# Nanobody variants against an SMI1/KNR4 family protein

Target, an SMI1/KNR4 family protein: MTLRYSIELIEEHDAVNFYSIHLSEEELSELERFFEKFPEGSPFDEDVDTIIAWLDKIGETGALERYFRYEGKYGDGVSAIPIETSNLRLYCIRLSDRILIFGNGGVKNCAAWQDSDTLAEYVEMLVDTSRFITSCLANGTLYMVDKEIIGNLNFSRDEKK

Starting nanobody: EVQLVESGGGLVQPGGSLRLSCAASGFDFRYYDMYWVRQAPGKGLEWVSEIGKITNYTKYADSVEGRFTISRDNAKNTLYLQMNSLRPEDTAVYYCAKNESRGYSRNIDYFSRGQGTLVTVSS

The predicted pose of the binder on its target:
């Protein structure tokens, strides 16, 4: 089955543009779907507040390399980086100090193994997307100007593994 | 159907304050960046302020920064603009606005907006 998706600009901050994966069949972008899973009043209010505070700081100061920690299990050196709290992870691709592309995320310490498999799928989606973007940057069909990605931001991906 | 209803305008002396409100319905308020725009007599629309949907970041036109504060209450589907240290040049009809889609838009002429509320700053 072929999964079609796009990369959509979600928020324009002073120092950084936040983009997100947007699956063609979904009404909400992946970043929006992440926050929908953890509405106000849930046990994760403190984690969500922490993530939002980080996003605000990044948007104000830049997506600086020192804000992000490369993890061997979740990244291959260029791809998916977690923004994490005690209980939650939100995955993204850092293209530059001024451009982030968000995927989805979820609970780190889950009682159900299903959530762990779901996190792996989110990471793999971002890894594949990072590879597509890197290829497009290399051949010039995409390029970056300041905070913007210019070119065709529509992608497709096979779901079979 | 999208509805945006502004209120709180009026006549105020220079240096005074007003708080504008905007009641929103007909769409999921949480998923839209929200805006205040204004139109002074005989002039075009001017972007005034913006508040984000996810991080609630705020931005202001240079002419109002430090005097105006945008805020939102997603539980009440309400947008606010606190206007302090008002000046005669702030006289305008103020509109609560959103873009037509949930994506980012840079052209305020195509925003959905309400009927507006008149603010008159005069001695």
């Amino acid at each position: 089955m072929t999964l079609r998706y796009s990369i959509e600009l979600i928020e324009e901050h002073d120092a950084v543009n936040f983009y997100s994966i947007h699956l063609s069949e979904e009404e909400l972008s992946e970043l929006e779907r992440f926050f929908e899973k953890f509405p106000e009043g849930s046990p994760f209010d403190e984690d969500v507040d922490t993530i939002i505070a980080w996003l605000d700081k990044i948007g104000e100061t830049g997506a600086l390399e020192r804000y992000f920690r490369y993890e061997g299990k979740y990244g291959d050196g260029v791809s998916a980086i977690p923004i994490e709290t005690s209980n939650l992870r939100l995955y993204c691709i850092r293209l530059s100090d001024r451009i982030l592309i968000f995927g989805n995320g979820g609970v780190k310490n889950c009682a159900a193994w299903q959530d762990s498999d779901t996190l792996a799928e989110y990471v793999e989606m971002l890894v594949d997307t990072s590879r597509f973007i890197t290829s497009c940057l290399a051949n010039g069909t995409l390029y970056m100007v300041d905070k913007e990605i210019i070119g065709n931001l529509n992608f497709s991906r096979d779901e079979k593994k | 159907e999208v509805q945006l209803v502004e209120s709180g305008g009026g006549l105020v002396q220079p240096g005074g304050s007003l708080r504008l409100s905007c009641a929103a319905s007909g769409f999921d308020f949480r998923y839209y960046d929200m805006y205040w725009v204004r139109q002074a007599p005989g002039k075009g629309l001017e972007w005034v302020s913006e508040i984000g949907k996810i991080t609630n970041y705020t931005k202001y036109a240079d002419s109002v920064e430090g005097r105006f504060t945008i805020s939102r209450d997603n539980a009440k589907n309400t947008l606010y603009l606190q206007m302090n240290s008002l000046r005669p040049e702030d006289t305008a009809v103020y509109y609560c606005a959103k873009n037509e889609s949930r994506g980012y838009s840079r052209n305020i002429d195509y925003f959905s907006r309400g009927q507006g509320t008149l603010v008159t700053v005069s001695s």

The target site combined acidic residues (E11, E12, E32, E36) with H13 and hydrophobic ones (L28, F35, I52, L55). The starting binder, the first reference, reached it through CDR2 and CDR3. Numbering is sequential along each chain, and all changes were to the binder. Structures and effects on binding alike were computed, not measured.

## Variant 1

The changes were Y to I at position 57 and R to P at 102. Y57 had rested against target E11 and H13, and R102 against L28. Following these changes, predicted binding was reduced. No reliable pose emerged; isoleucine may have fitted less well than the ring it replaced.

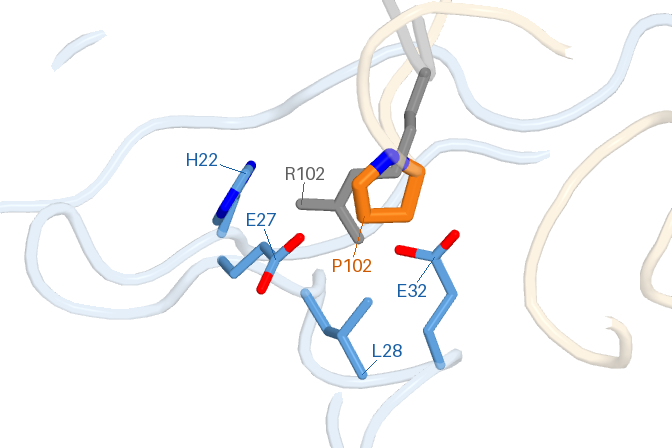
R to P at 102 near target L28 and E32, with the old side chain gray, the new orange and target residues blue. Each close-up shows one of several predicted models, with close polar atoms joined by dashes; the text follows the consensus of the predictions, so the two can differ.

## Variant 2

K to Q at position 53 accompanied Y to S at 57. K53 had formed a salt bridge with target E32, while Y57 met E11 and H13. With both introduced, the computed verdict was severe impairment. The binder could not be placed confidently, perhaps because serine offered little packing surface.

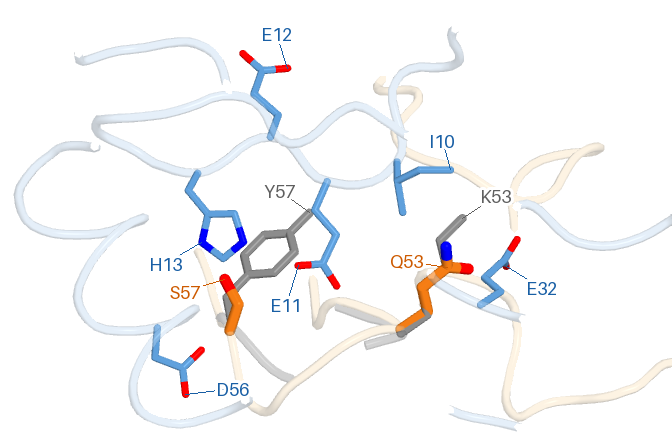
K to Q at 53 and Y to S at 57, overlaid on the reference pose near target E11, H13 and E32.

## Variant 3

This variant combined Y to F at position 31, D to Y at 33 and Y to P at 57. Only Y57 had made steady contact, with target E11 and H13. Swapping these in gave a stronger predicted binder, which became the reference.

F31 packed against target L28 and E32, Y33 met E11 and hydrogen-bonded to the E12 backbone, and P57 kept tyrosine's partners. Added packing and less negative charge near the glutamates plausibly helped, though no change was isolated.

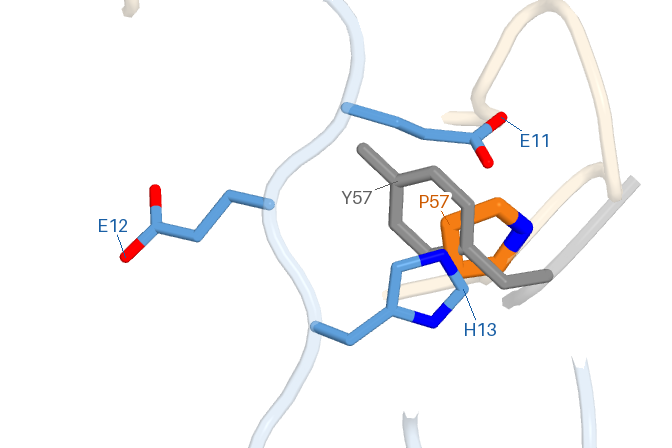
Y to P at 57 beside target E11, E12 and H13.

## Variant 4

Next came T to I at position 55, K to R at 59 and R to K at 102. T55 had hydrogen-bonded to target E11 and H13, K59 had grazed E12 and D14, and R102 had engaged E27, L28 and E32. The variant was predicted to bind far worse. Its placement was uncertain, but losing threonine's hydrogen-bonding hydroxyl was a plausible cost.

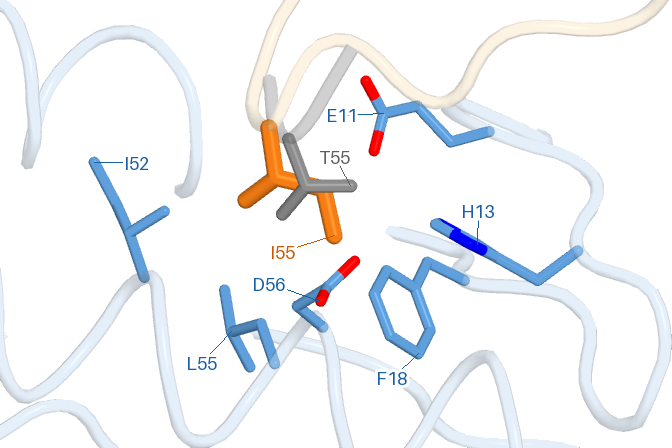
T to I at 55 among target E11, H13, I52 and L55.

## Variant 5

F to N at position 31 was paired with I to R at 54. F31 had lain against target L28 and E32, and I54 against target I10, E11, L31 and F35. Following the pair, modelled binding was sharply reduced. No dependable pose remained, possibly because polar groups now faced hydrophobic surface.

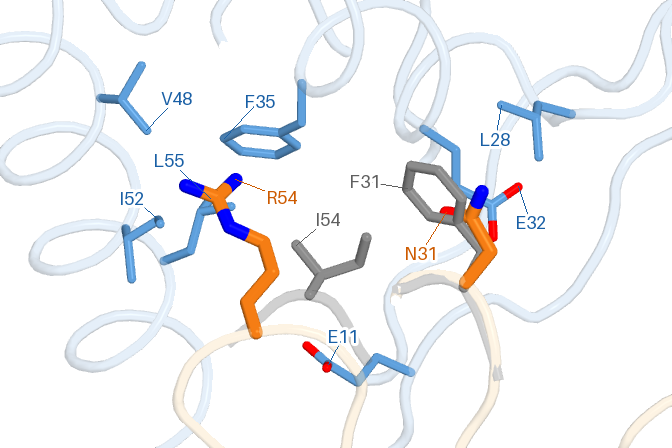
F to N at 31 and I to R at 54, overlaid on the reference pose near target L28 and F35.

## Variant 6

The changes were G to N at position 52 and K to H at 53. G52 had brushed target E11, while K53 contacted I10, E11 and E32. Once they were introduced, the predicted verdict was heavy impairment. The pose was unresolved; a side chain at 52 may have crowded the approach to target E11.

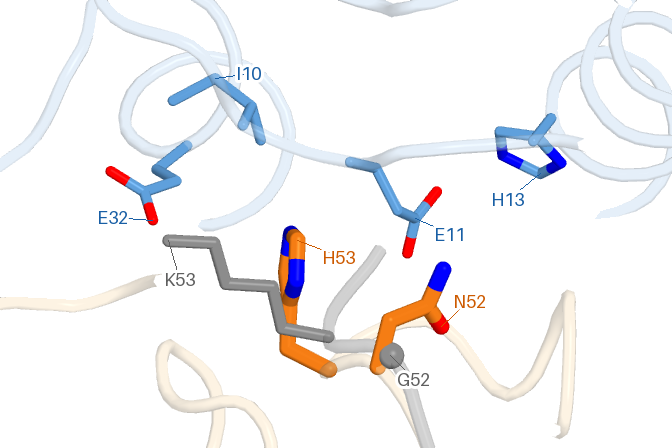
G to N at 52 and K to H at 53, overlaid on the reference pose near target E11 and E32.

## Variant 7

T to Y at position 55 came with N to H at 56. Both old residues had bonded to target E11 through their backbones, and T55 had also touched H13, I52 and L55. The swap left a much weaker predicted binder. Lacking a credible pose, one could only infer that the rings were too bulky for this turn.

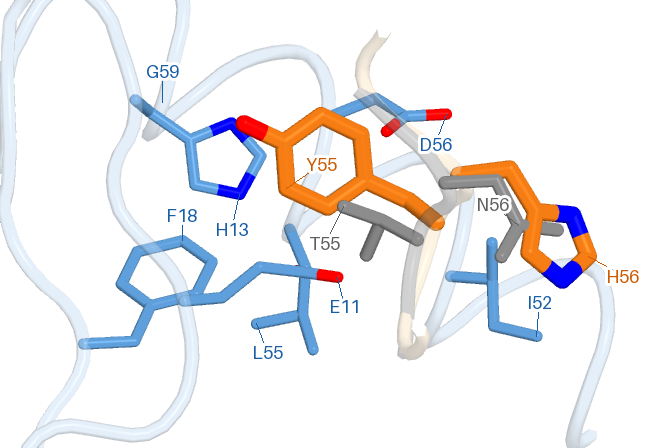
T to Y at 55 and N to H at 56, overlaid on the reference pose near target E11, H13 and L55.

## Variant 8

This variant carried R to M at position 30, F to K at 31 and P to L at 57. R30 had skimmed target E36, F31 had covered L28 and E32, and P57 had met E11 and H13. It was expected to bind far worse. No clear pose formed, and lysine probably replaced the aromatic packing poorly.

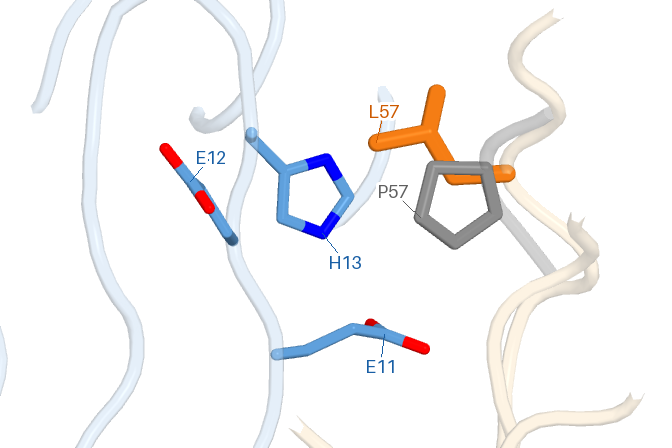
P to L at 57, overlaid on the reference pose beside target E11 and H13.

## Variant 9

R to W at position 30 joined Y to F at 33 and Y to D at 104. R30 and Y104 had lightly touched target E36 and E12 respectively, and Y33 had bonded to the E12 backbone. Afterwards, computed binding was greatly reduced. The geometry was uncertain; either the missing hydroxyl at 33 or a new carboxylate near target E12 could have contributed.

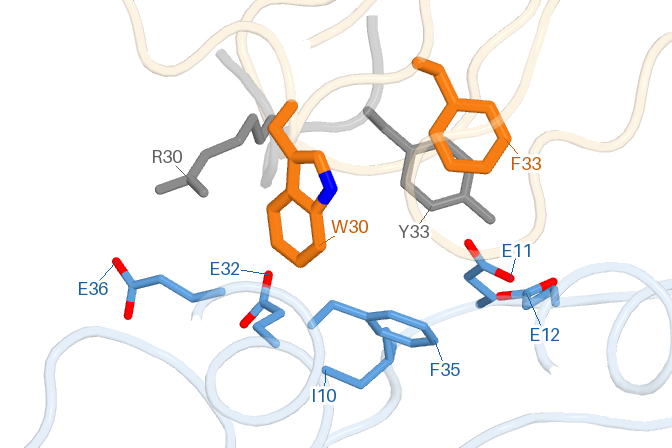
R to W at 30 and Y to F at 33 near target E12 and E36.

## Variant 10

K to R was tried at both positions 53 and 59. K53 had contacted target I10, E11 and E32, while K59 scarcely reached E12 and D14. With the arginines introduced, the modelled verdict was impairment. R53 kept its partners and added a salt bridge to target E8, so the contacts did not explain the decline.

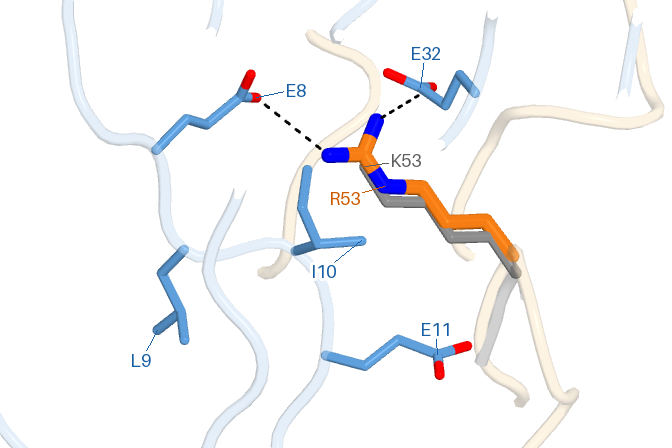
K to R at 53 near target E8, E11 and E32.

## Variant 11

The changes were K to S at position 53 and R to P at 102. Both old residues had formed salt bridges with target E32, besides packing on I10 and L28 respectively. Swapping them produced a stronger binder in the prediction, and a new reference.

S53 retained the backbone bond to target E11, and P102 still met L28. Binder Y104 gained a backbone pairing with target L9, and binder K59 a salt bridge with E12. Smaller side chains may have let the loops settle, outweighing the lost bridges.

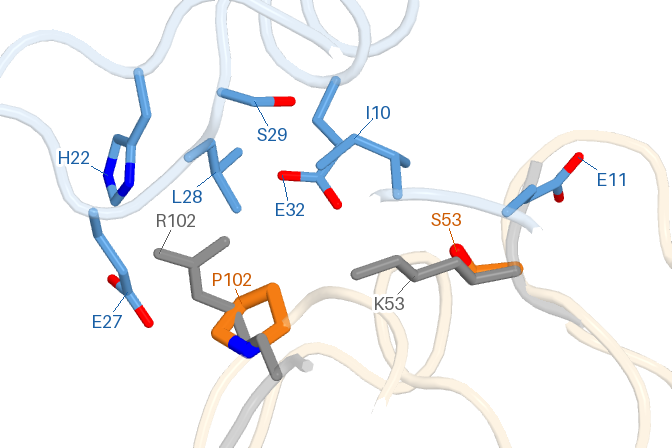
K to S at 53 and R to P at 102 near target E11, L28 and E32.

## Variant 12

D to P at position 28 accompanied N to G at 56 and S to T at 101. D28 had sat near the like-charged target E36, N56 had grazed E11, and S101 had no steady partner. The variant was predicted to bind about equally and was not kept. P28 met target E27 and binder F31 reached F35, without evident net benefit.

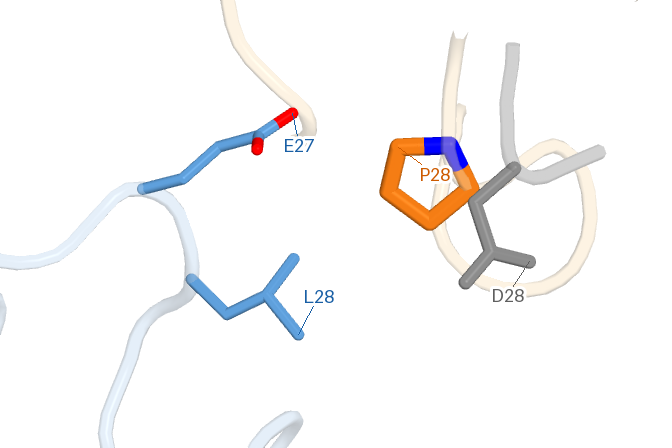
D to P at 28 beside target E27 and L28.

## Variant 13

Next were T to A at position 55, P to H at 57 and G to V at 103. T55 and P57 had both engaged target E11 and H13, and G103 had brushed L9, I10 and E32. Following these changes, predicted binding fell steeply. No trustworthy pose emerged; the lost hydroxyl or crowding at 103 might have been responsible.

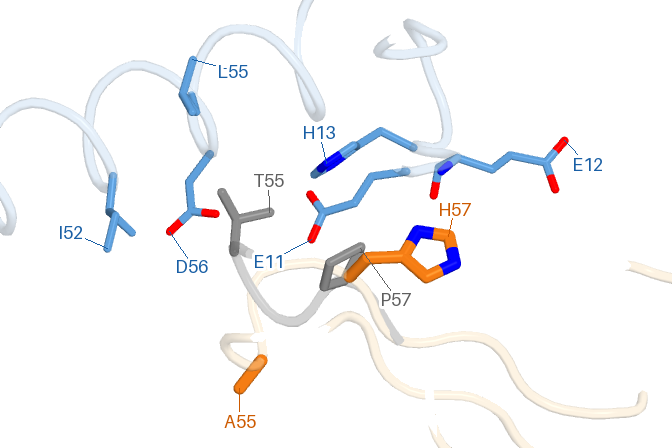
T to A at 55 and P to H at 57, overlaid on the reference pose near target E11 and H13.

## Variant 14

This variant combined R to Q at position 30, G to F at 103 and R to Y at 106. R30 and G103 had made only glancing contacts, whereas R106 had bridged to target E12 and E148. With all three introduced, the computed verdict was severe impairment. Placement was unreliable; extra bulk at 103 and two fewer positive charges plausibly suited this acidic site poorly.

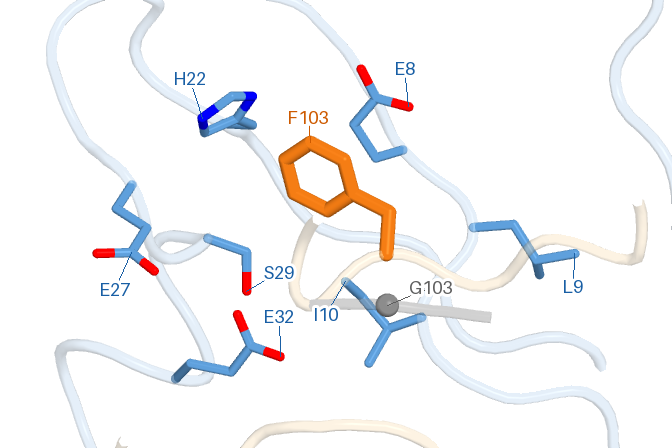
G to F at 103 near target L9, I10 and E32.

## Variant 15

The changes were N to G at positions 56 and 107, and F to D at 111. N56 had just reached target E11, and the others lacked steady contacts. Swapping these in left a stronger modelled binder, the next reference.

The new residues added no contacts. Binder F31 reached target F35 and binder E50 no longer sat near the like-charged E12, although binder Y104 and R106 lost bonds to E12. Glycine may have eased the loop conformations, but the contacts gave no clear explanation.

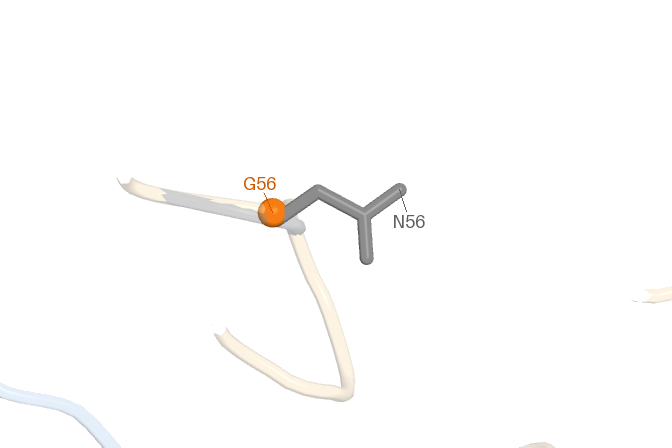
N to G at 56, with no target residue close enough to draw.

## Variant 16

Y to F at position 32 joined G to A at 103 and Y to W at 104. Y32 had skimmed target E27, G103 had hydrogen-bonded to E32, and Y104 had paired backbones with L9 and I10. The variant was expected to bind far worse.

F32 had no steady partner and A103 lost the bond to target E32. W104 gave up the pairing and lay against target E8, I10 and H22, bonding to the E27 backbone. Added bulk probably displaced CDR3 from the strand edge.

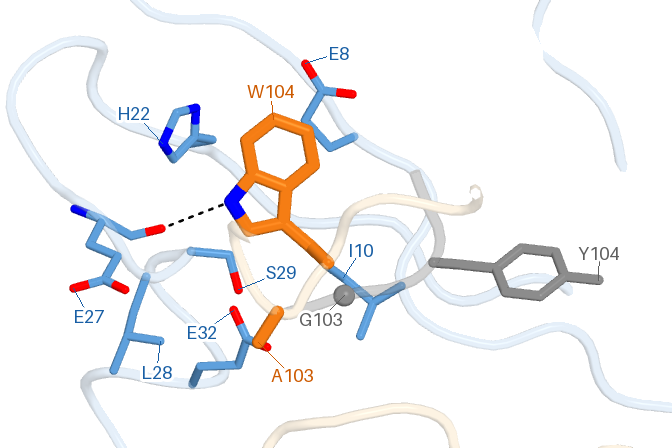
G to A at 103 and Y to W at 104 near target I10, H22 and E32, with the old binder overlaid on the new pose.

## Variant 17

D to P at position 28 was paired with N to D at 99. D28 had lain near target E36, and N99 had no steady contact. Following the pair, predicted binding was enhanced, and this became the reference.

P28 grazed target E27, D99 found no steady partner, and binder R106 gained salt bridges to E12 and E148, while binder Y104 lost its backbone bond to I10. Less repulsion may have helped, but P28 had also appeared in the neutral variant 12, so it could not take sole credit.

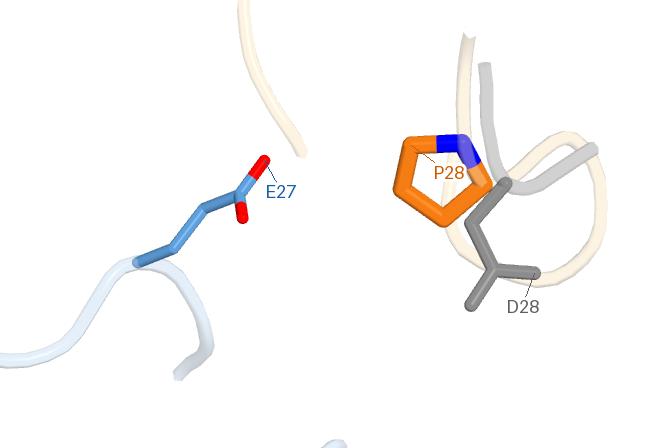
D to P at 28 beside target E27.

## Variant 18

The changes were F to L at position 31 and Y to L at 104. F31 had covered target L28, E32, F35 and E36, and Y104 had lain along L9, I10 and E12. With the leucines introduced, the predicted verdict was severe impairment. No convincing pose remained, suggesting that at least one position needed a broad ring.

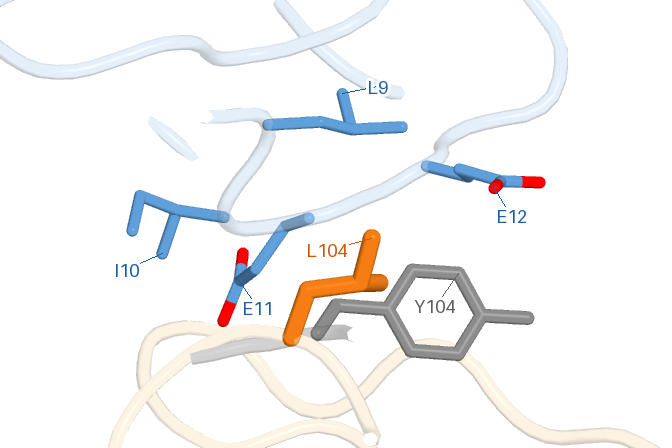
Y to L at 104 beside target L9, I10 and E12.

## The resulting design

Variant 17 was the best overall, with a confidently modelled interface and far better predicted binding than the start.

Its sequence: EVQLVESGGGLVQPGGSLRLSCAASGFPFRFYYMYWVRQAPGKGLEWVSEIGSITGPTKYADSVEGRFTISRDNAKNTLYLQMNSLRPEDTAVYYCAKDESPGYSRGIDYDSRGQGTLVTVSS

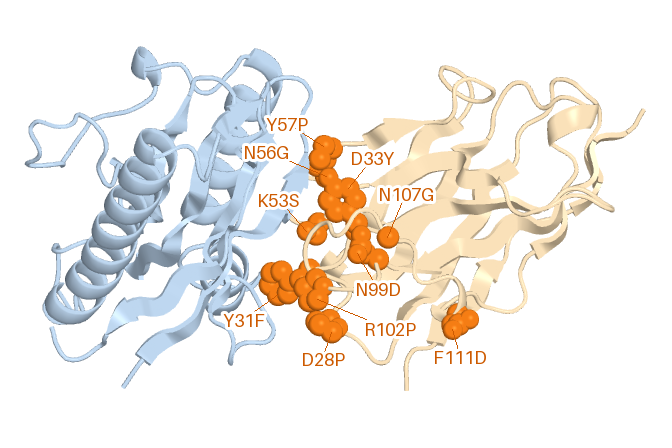
The final complex, with the target pale blue, the binder pale orange and side chains differing from the start as orange spheres.

## What this target wants

The predictions favored a compact CDR2 whose backbone at 53 to 56 hydrogen-bonded to target E11. Its preferred side chains were a small S53, a hydrophobic I54 against target F35, a hydroxyl-bearing T55 for E11 and H13, and P57 alongside. Three binder aromatics surrounded it: F31 on the target helix, Y33 bonding to the E12 backbone, and Y104 along the L9 strand. Binder P102 covered target L28, G103 bonded to E32, and the positive K59 and R106 paired with E12, the latter also with E148.

The predictions disfavored enlarging binder G52 or G103, replacing T55, putting polar residues at 31 or 54, and exchanging Y104, although these lessons all came from combined changes. Despite the site's acidity, extra salt bridges did not ensure better predicted binding; close fit and backbone hydrogen bonds appeared to matter more.